# Design review: a nanobody against PTS sugar transporter subunit IIB

The starting design was a nanobody (VHH) modelled against the helices and loops of PTS sugar transporter subunit IIB from Atopobiaceae.

Starting design: QVQLQESGGGLVQAGGSLRLSCAASGTTSGIYLSGWYRQAPGKERELVASITKGGITNYADSVKGRFTISRDNAKNTVYLQMNSLKPEDTAVYYCAVRSTSPYDYRIVSSYWGQGTQVTVSS

Target: MYKALVVCKAGMGSSMMLKIKADQVIKENGFPIITQHGSLDDIDSFGGDLILTQADFADKIEHPKAYVASVDSILNKDEIKKALEGFLATKDWKPSEQ

Predicted complex (target, then binder):
């Protein structure tokens, strides 16, 4: 199960809305992703796998581990789906997971 | 349960091409990621290429530009087109999928094929 932090430049209202739409996409597609929304202050302490954000803001995020995914429209489920699939495409299968 | 059947391996001269197929059967609705790994003698198994349910691909650097992964959703089959083969590509190639439970998407399982030998001669 992968952990995602949802962060928006325009504050907590936008990040909550993106989280709600992302959770709908996750449920509809069976993605093994759990989300939390947060602020910029949460990025440095985030120990998870994925940061989902707005495209205008994505290039300003630096994280030593997490994959950064972005969308142009926080309400567009197709964009969110493609962003989450881009993250999942980078994940290795470990032989011991049989 | 998901069952995977690989085909298309064999012996080929350097510079040649092969196409691997992986047909999935069983409970396939939860598959969100499919792909190919390879393992050469004495080495760890490594990712070669992967493709998501929606068609997003990922490739190992060593195969970019030479290998192409694709998916036929109607046949539940994933293909690996291998062009410009090199002796370094010699390995057992394994098809793999990751799938979520129809009852709880947080439960993830991996399924593997038996492997098919690819041998590239000089």
């Amino acid at each position: 199960m992968y952990k995602a932090l949802v962060v928006c430049k325009a504050g907590m209202g936008s990040s909550m809305m993106l989280k709600i739409k992302a959770d709908q996409v996750i449920k509809e597609n069976g993605f093994p992703i759990i989300t939390q929304h947060g602020s910029l202050d949460d990025i440095d302490s985030f120990g998870g796998d994925l940061i989902l954000t707005q495209a205008d803001f994505a290039d300003k995020i630096e994280h030593p581990k997490a994959y950064v995914a972005s969308v142009d429209s926080i309400l567009n489920k197709d964009e969110i789906k493609k962003a989450l699939e881009g993250f999942l495409a980078t994940k290795d299968w470990k032989p011991s997971e049989q | 349960q998901v069952q995977l059947q690989e085909s298309g391996g064999g012996l080929v001269q350097a510079g040649g091409s092969l196409r691997l197929s992986c047909a999935a059967s069983g409970t396939t609705s939860g598959i969100y990621l499919s792909g190919w790994y390879r393992q050469a003698p004495g080495k760890e198994r490594e990712l070669v290429a992967s493709i998501t349910k929606g068609g997003i691909t990922n490739y190992a650097d060593s195969v970019k530009g030479r290998f192409t992964i694709s998916r036929d959703n109607a046949k539940n089959t994933v293909y690996l087109q291998m062009n410009s083969l090199k002796p370094e590509d010699t390995a057992v190639y394994y098809c793999a999928v990751r799938s979520t439970s129809p009852y709880d998407y947080r439960i993830v399982s991996s399924y593997w094929g038996q492997g098919t030998q690819v041998t590239v001669s000089s």

All structures and binding outcomes here were computed, and none came from an assay. Residues are numbered sequentially along each chain, not by an antibody scheme.

The binder's L33, Y37, S50, A96, R98 and W112 gathered around the target's W93, a loop tryptophan. CDR2 lay against the target helix bearing E85 and A89, while CDR3 reached across the target's M1, I26, G30 and P32. Each round added mutations to the template, the best design up to that point.

## Round 1: Y103S+Y105L+R106S

In CDR3, Y105 rested on the target's M1, I26 and G30, R106 touched M1, and Y103 had no lasting contact. The predicted effect was positive, and the variant became the template.

L105 and S106 kept their predecessors' partners, and S103 stayed free. This patch apparently required neither an aromatic ring nor a long cationic side chain, though the contacts did not explain the gain.

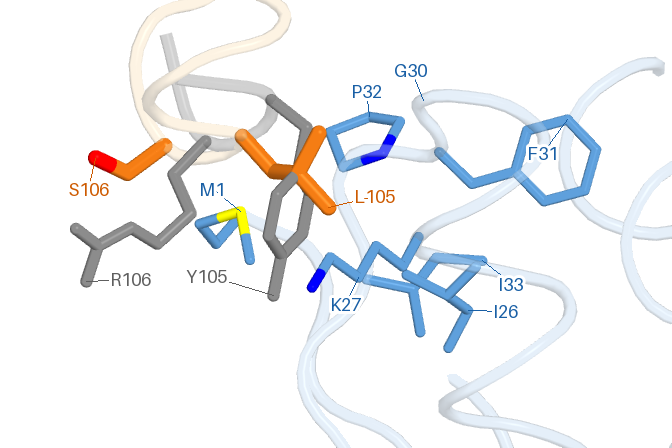
Y105L and R106S are shown near the target's M1, I26 and G30, with old side chains gray, new ones orange and target residues blue. In every panel, a dashed line is a polar contact in that particular model; the text follows the consensus of the predictions, so the two can differ.

## Round 2: Y32V+N58G

Y32 in CDR1 lay against the target's F31, P32 and L88, and N58 in CDR2 hydrogen-bonded to the backbone of target A89. The variant was predicted to bind far more weakly.

No reliable complex emerged. Valine probably could not span the hydrophobic patch as tyrosine had, and glycine had no side chain to bond with. Either loss could have been responsible.

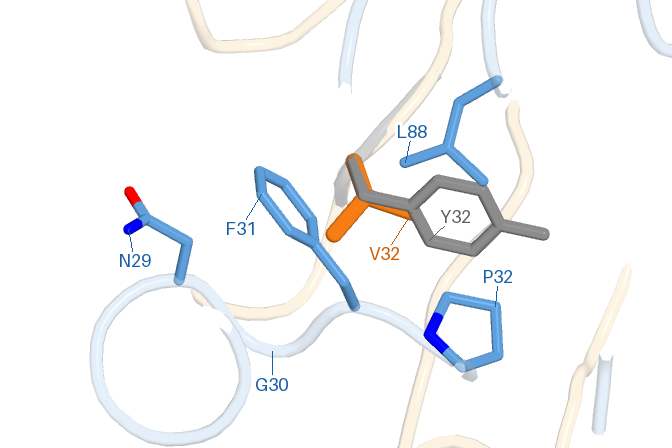
Y32V is shown beside the target's F31, P32 and L88.

## Round 3: L33G+N58S

The binder's L33 touched target W93, while N58 held the backbone of target A89. By the model, this pair of mutations made binding much less likely.

The variant could not be placed with confidence. Removing the leucine side chain may have left a gap beside the tryptophan, and serine may have been too short to replace asparagine's bond.

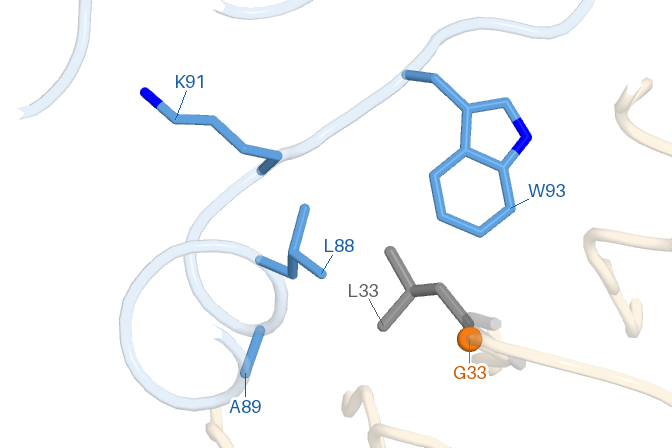
L33G appears with the target's L88, A89 and W93.

## Round 4: I56N+T57A+A96V

The binder's I56 covered target E85 and A89, T57 grazed A89, and A96 sat against target W93. The predicted effect was strongly negative.

With no dependable structure, the cause was uncertain. Asparagine put a polar group at a packing position, and branched valine may have crowded the tryptophan where alanine had fitted.

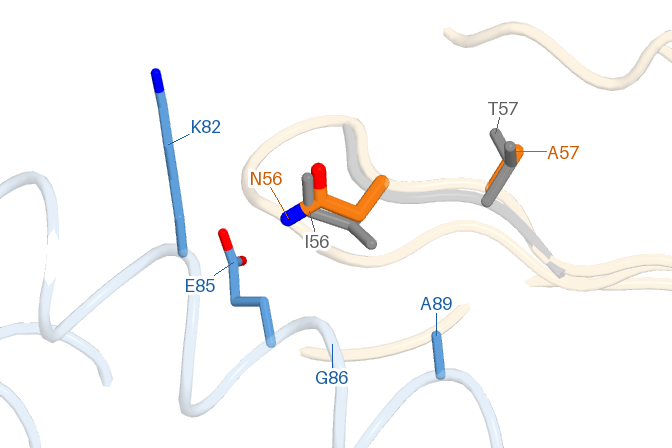
I56N and T57A are drawn near the target's E85 and A89.

## Round 5: K53R+L105Y

The backbone of binder K53 hydrogen-bonded to target E85. L105, here returned to tyrosine, touched the target's M1, I26 and G30. The variant was predicted to bind more weakly and was set aside.

R53 bonded to the backbone of target N29 in place of the E85 link, and Y105 met the same residues as leucine. A preference for leucine at 105 would fit both this result and round 1, but neither isolated it.

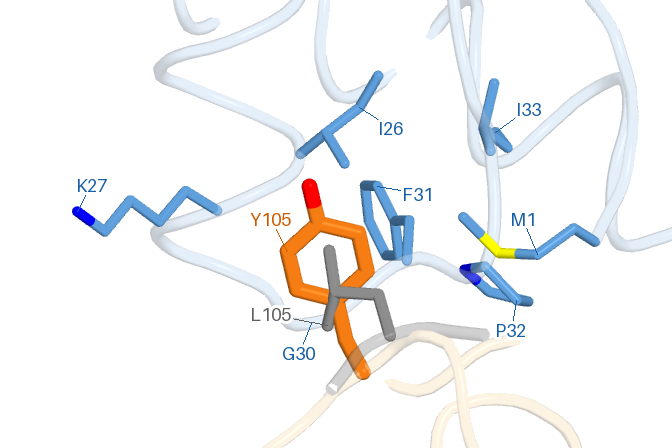
L105Y is shown against the target's M1, I26 and G30.

## Round 6: S50L+I56V

In CDR2, S50 hydrogen-bonded to the backbone of target A89, and I56 leaned on target E85 and A89. The variant was predicted to bind more tightly, and both mutations were carried forward.

L50 gave up the hydrogen bond and packed against target W93, while V56 retained the E85 contact. Binder K53 also gained a bond to the backbone of target N29. Better burial of the tryptophan plausibly outweighed the lost polar contact, although the two mutations were not separated.

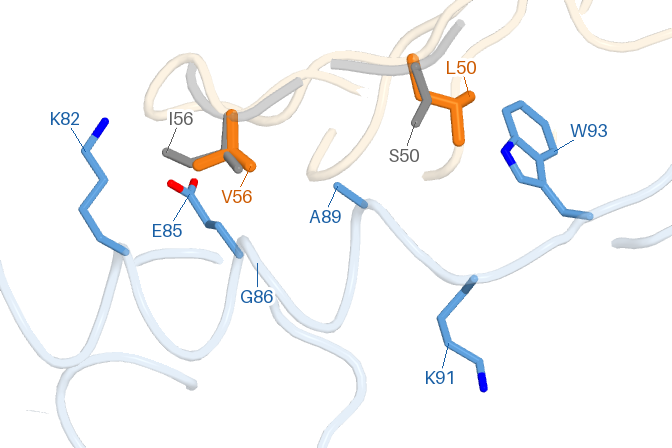
S50L and I56V appear with the target's E85, A89 and W93.

## Round 7: L33Q+K53P+N58L

The binder's L33 flanked target W93, K53 bonded to target N29 and E85, and N58 bonded to target A89. The model rated this variant far less likely to bind.

It yielded no trustworthy pose, and each mutation carried a possible cost. Glutamine brought polarity to a hydrophobic contact, proline constrained the loop and removed a backbone NH, and leucine's side chain could not hydrogen-bond.

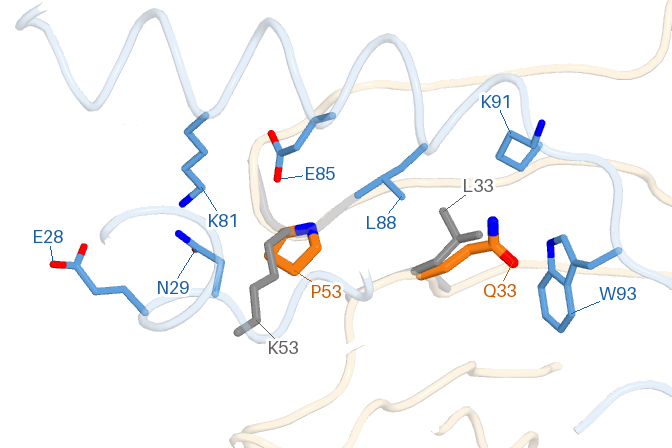
L33Q and K53P are shown near the target's N29, E85 and W93.

## Round 8: L50E+A96L

Both L50 and A96 of the binder contacted target W93. Replacing them had a large negative predicted effect.

The binding mode was left unresolved. Glutamate would have been costly to bury beside the indole ring, and leucine at 96 may have taken space that the ring needed.

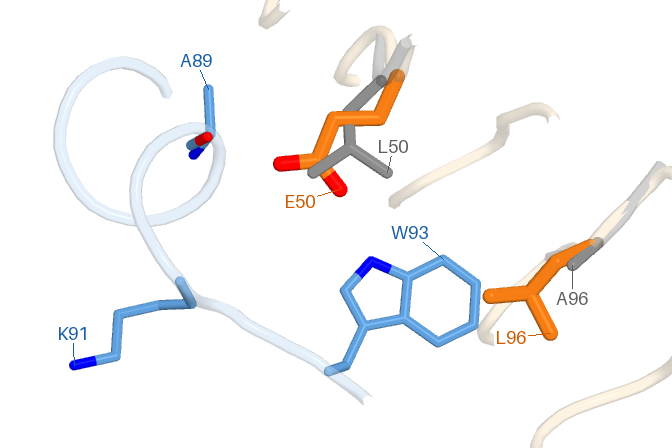
L50E and A96L are drawn with the target's A89, K91 and W93.

## Round 9: L50F+S106G

The binder's L50 lay against target W93, and S106 against target M1. Much weaker binding was predicted for the variant.

Its contacts could not be assigned reliably. Phenylalanine preserved hydrophobicity, so its bulk or shape may have been the problem. Glycine could also have loosened CDR3 and its hold on M1.

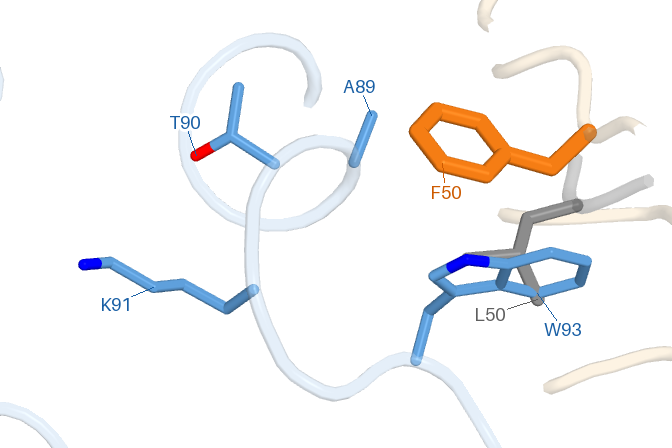
L50F is shown beside the target's A89, K91 and W93.

## Round 10: G30N+I107N

The binder's G30 only brushed the target's G30, and binder I107 had no persistent partner. By the model, the variant was more likely to bind, and it became the template.

N30 packed against target G30, while N107 stayed out of contact. The added side chain may have filled out the interface's edge, or a polar residue may have suited position 107 better.

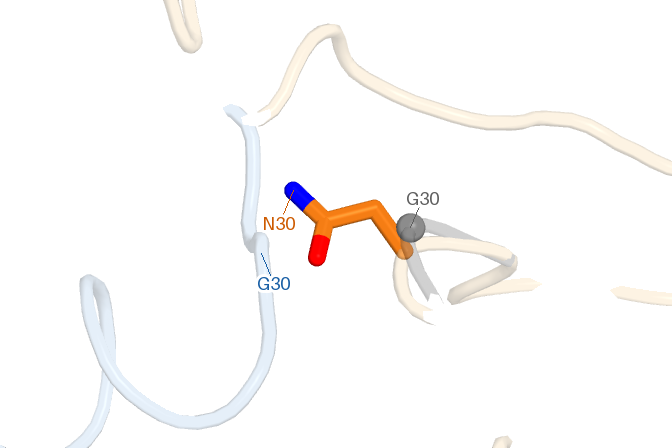
The binder's G30N is shown next to the target's G30.

## Round 11: T52V+S110M

The binder's T52 hydrogen-bonded to target E85 and nestled against both E85 and A89, whereas S110 made only glancing contact with target W93. The predicted effect was strongly negative.

V52 touched target E85, L88 and A89 without the hydrogen bond, and M110 found no stable partner. Three other links disappeared: binder L47 to target D92, K53 to target N29, and G54 to target K82. Valine resembles threonine in shape but lacks its hydroxyl, so that group may have helped position CDR2, though S110M could have contributed.

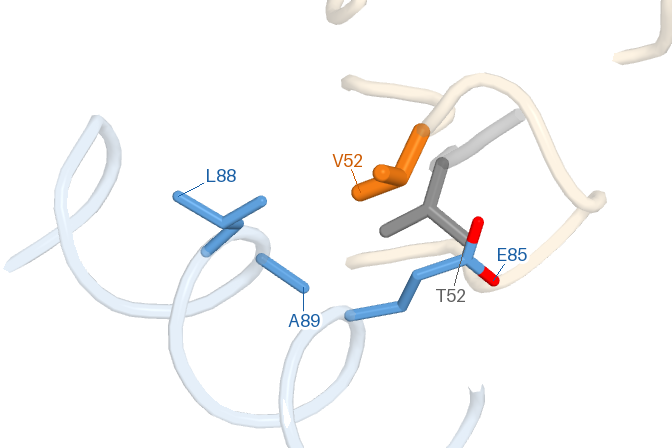
T52V appears with the target's E85, L88 and A89.

## Round 12: L50F+G54M+L105I

The binder's L50 touched target W93, the G54 backbone bonded to target K82 and E85, and L105 rested on target I26 and G30. This combination was predicted to bind far more weakly.

No convincing complex formed in the model. Phenylalanine at 50 was again a suspect, as in round 9, but methionine could also have distorted a turn that relied on glycine's flexibility. The part played by L105I was unclear.

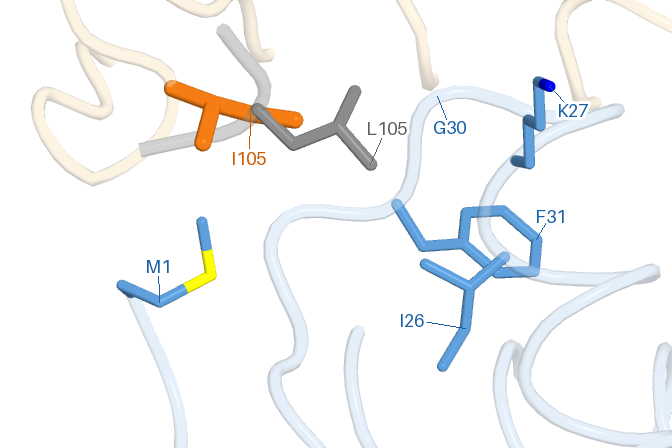
L105I is drawn near the target's M1, I26 and G30.

## Round 13: A96Y+S106V

In CDR3, A96 met target W93 and S106 met target M1. Binding became much less likely, according to the model.

The pose was too uncertain to interpret. Valine, leucine and now tyrosine at 96 had each accompanied a large loss, suggesting little room beside the tryptophan, although none was tested alone.

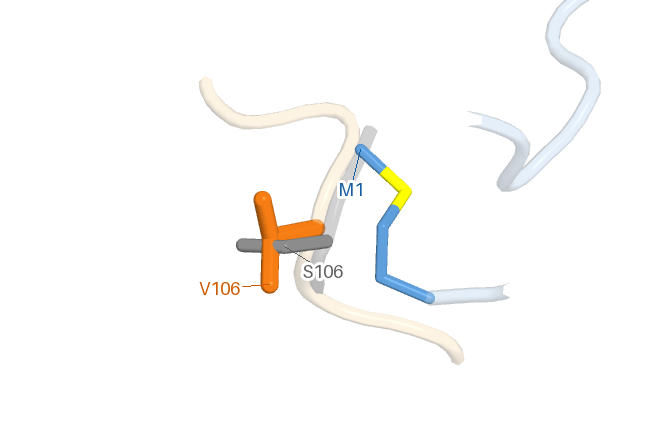
S106V is shown beside the target's M1.

## Round 14: V56N+N58W

The binder's V56 contacted target E85, while N58 both touched target A89 and bonded to its backbone. The predicted effect was negative and large.

The variant had no well-defined placement. As in round 4, asparagine at 56 may have weakened nonpolar packing, and tryptophan at 58 was probably too bulky to reproduce the small amide's bond.

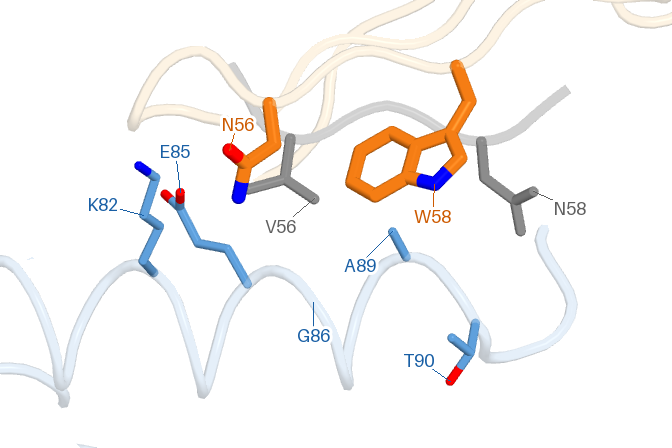
V56N and N58W appear near the target's E85, A89 and T90.

## Round 15: L33Y+R98L

The binder's L33 and R98 both pressed against target W93. With the two replaced, the nanobody was predicted to bind much more weakly.

No new contacts could be trusted. Tyrosine may have overfilled the space at 33, and leucine at 98 lacked arginine's reach and its flat, charged group, which often pairs well with an indole ring.

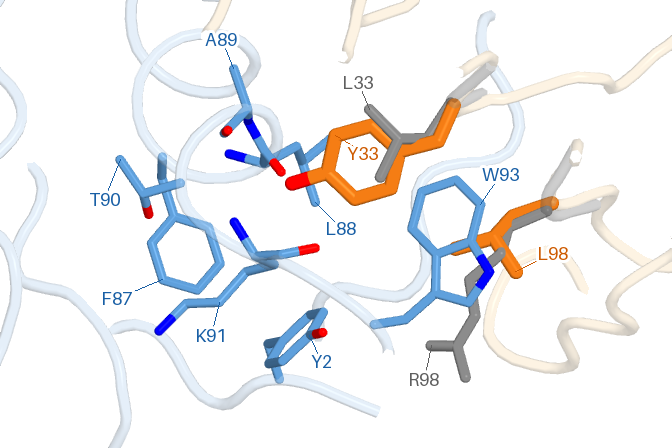
L33Y and R98L are shown with the target's L88, K91 and W93.

## Round 16: L50S+K53S+N58K

In CDR2, L50 touched target W93, while K53 and N58 bonded to the backbones of target N29 and A89, respectively. The variant was far less likely to bind, by the model, and the template stood.

Only marginal contacts remained at these positions: S50 with target A89, S53 with target F31 and E85, and K58 with target A89 and T90. Losing the tryptophan contact and both hydrogen bonds together probably loosened CDR2.

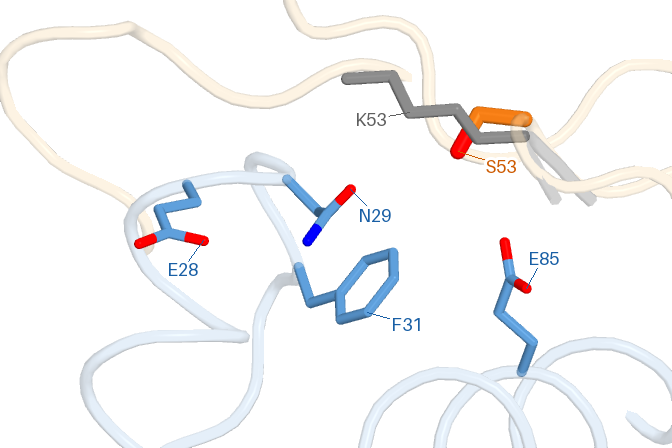
K53S is drawn near the target's N29, F31 and E85.

## The best design

The round 10 variant was the best overall, carrying G30N+S50L+I56V+Y103S+Y105L+R106S+I107N. It was predicted to bind far more tightly than the starting design, and its interface was modelled with moderate confidence.

Final design: QVQLQESGGGLVQAGGSLRLSCAASGTTSNIYLSGWYRQAPGKERELVALITKGGVTNYADSVKGRFTISRDNAKNTVYLQMNSLKPEDTAVYYCAVRSTSPSDLSNVSSYWGQGTQVTVSS

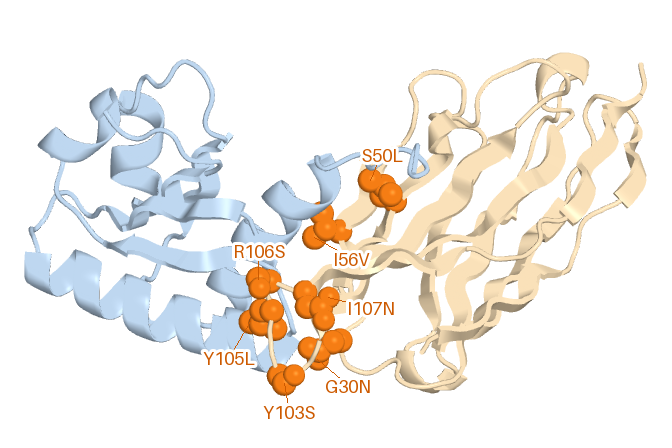
The whole final complex is shown with the target pale blue, the binder pale orange and side chains that differ from the start as orange spheres.

## What this target wants from a binder

The predictions favored a close-fitting pocket for the target's W93, built from binder L33, Y37, L50, A96 and R98. Medium aliphatic side chains suited 33 and 50, and a very small one suited 96.

Along the target's K82, E85 and A89, they favored a CDR2 with a hydroxyl at 52, glycine at 54, a small hydrophobic residue at 56 and asparagine at 58, with K53 reaching the backbone of target N29. The binder's aromatic Y32 covered target F31, P32 and L88. Its N30, T100, L105, S106 and V108 met the patch formed by target M1, I26, G30 and P32, where modestly sized side chains sufficed.

The predictions argued against enlarging binder position 96, placing aromatic or polar residues at 33 or 50, shrinking Y32, putting asparagine at 56, or removing the hydrogen-bonding groups of T52 and N58. Because every round combined mutations, each of these preferences remained an inference.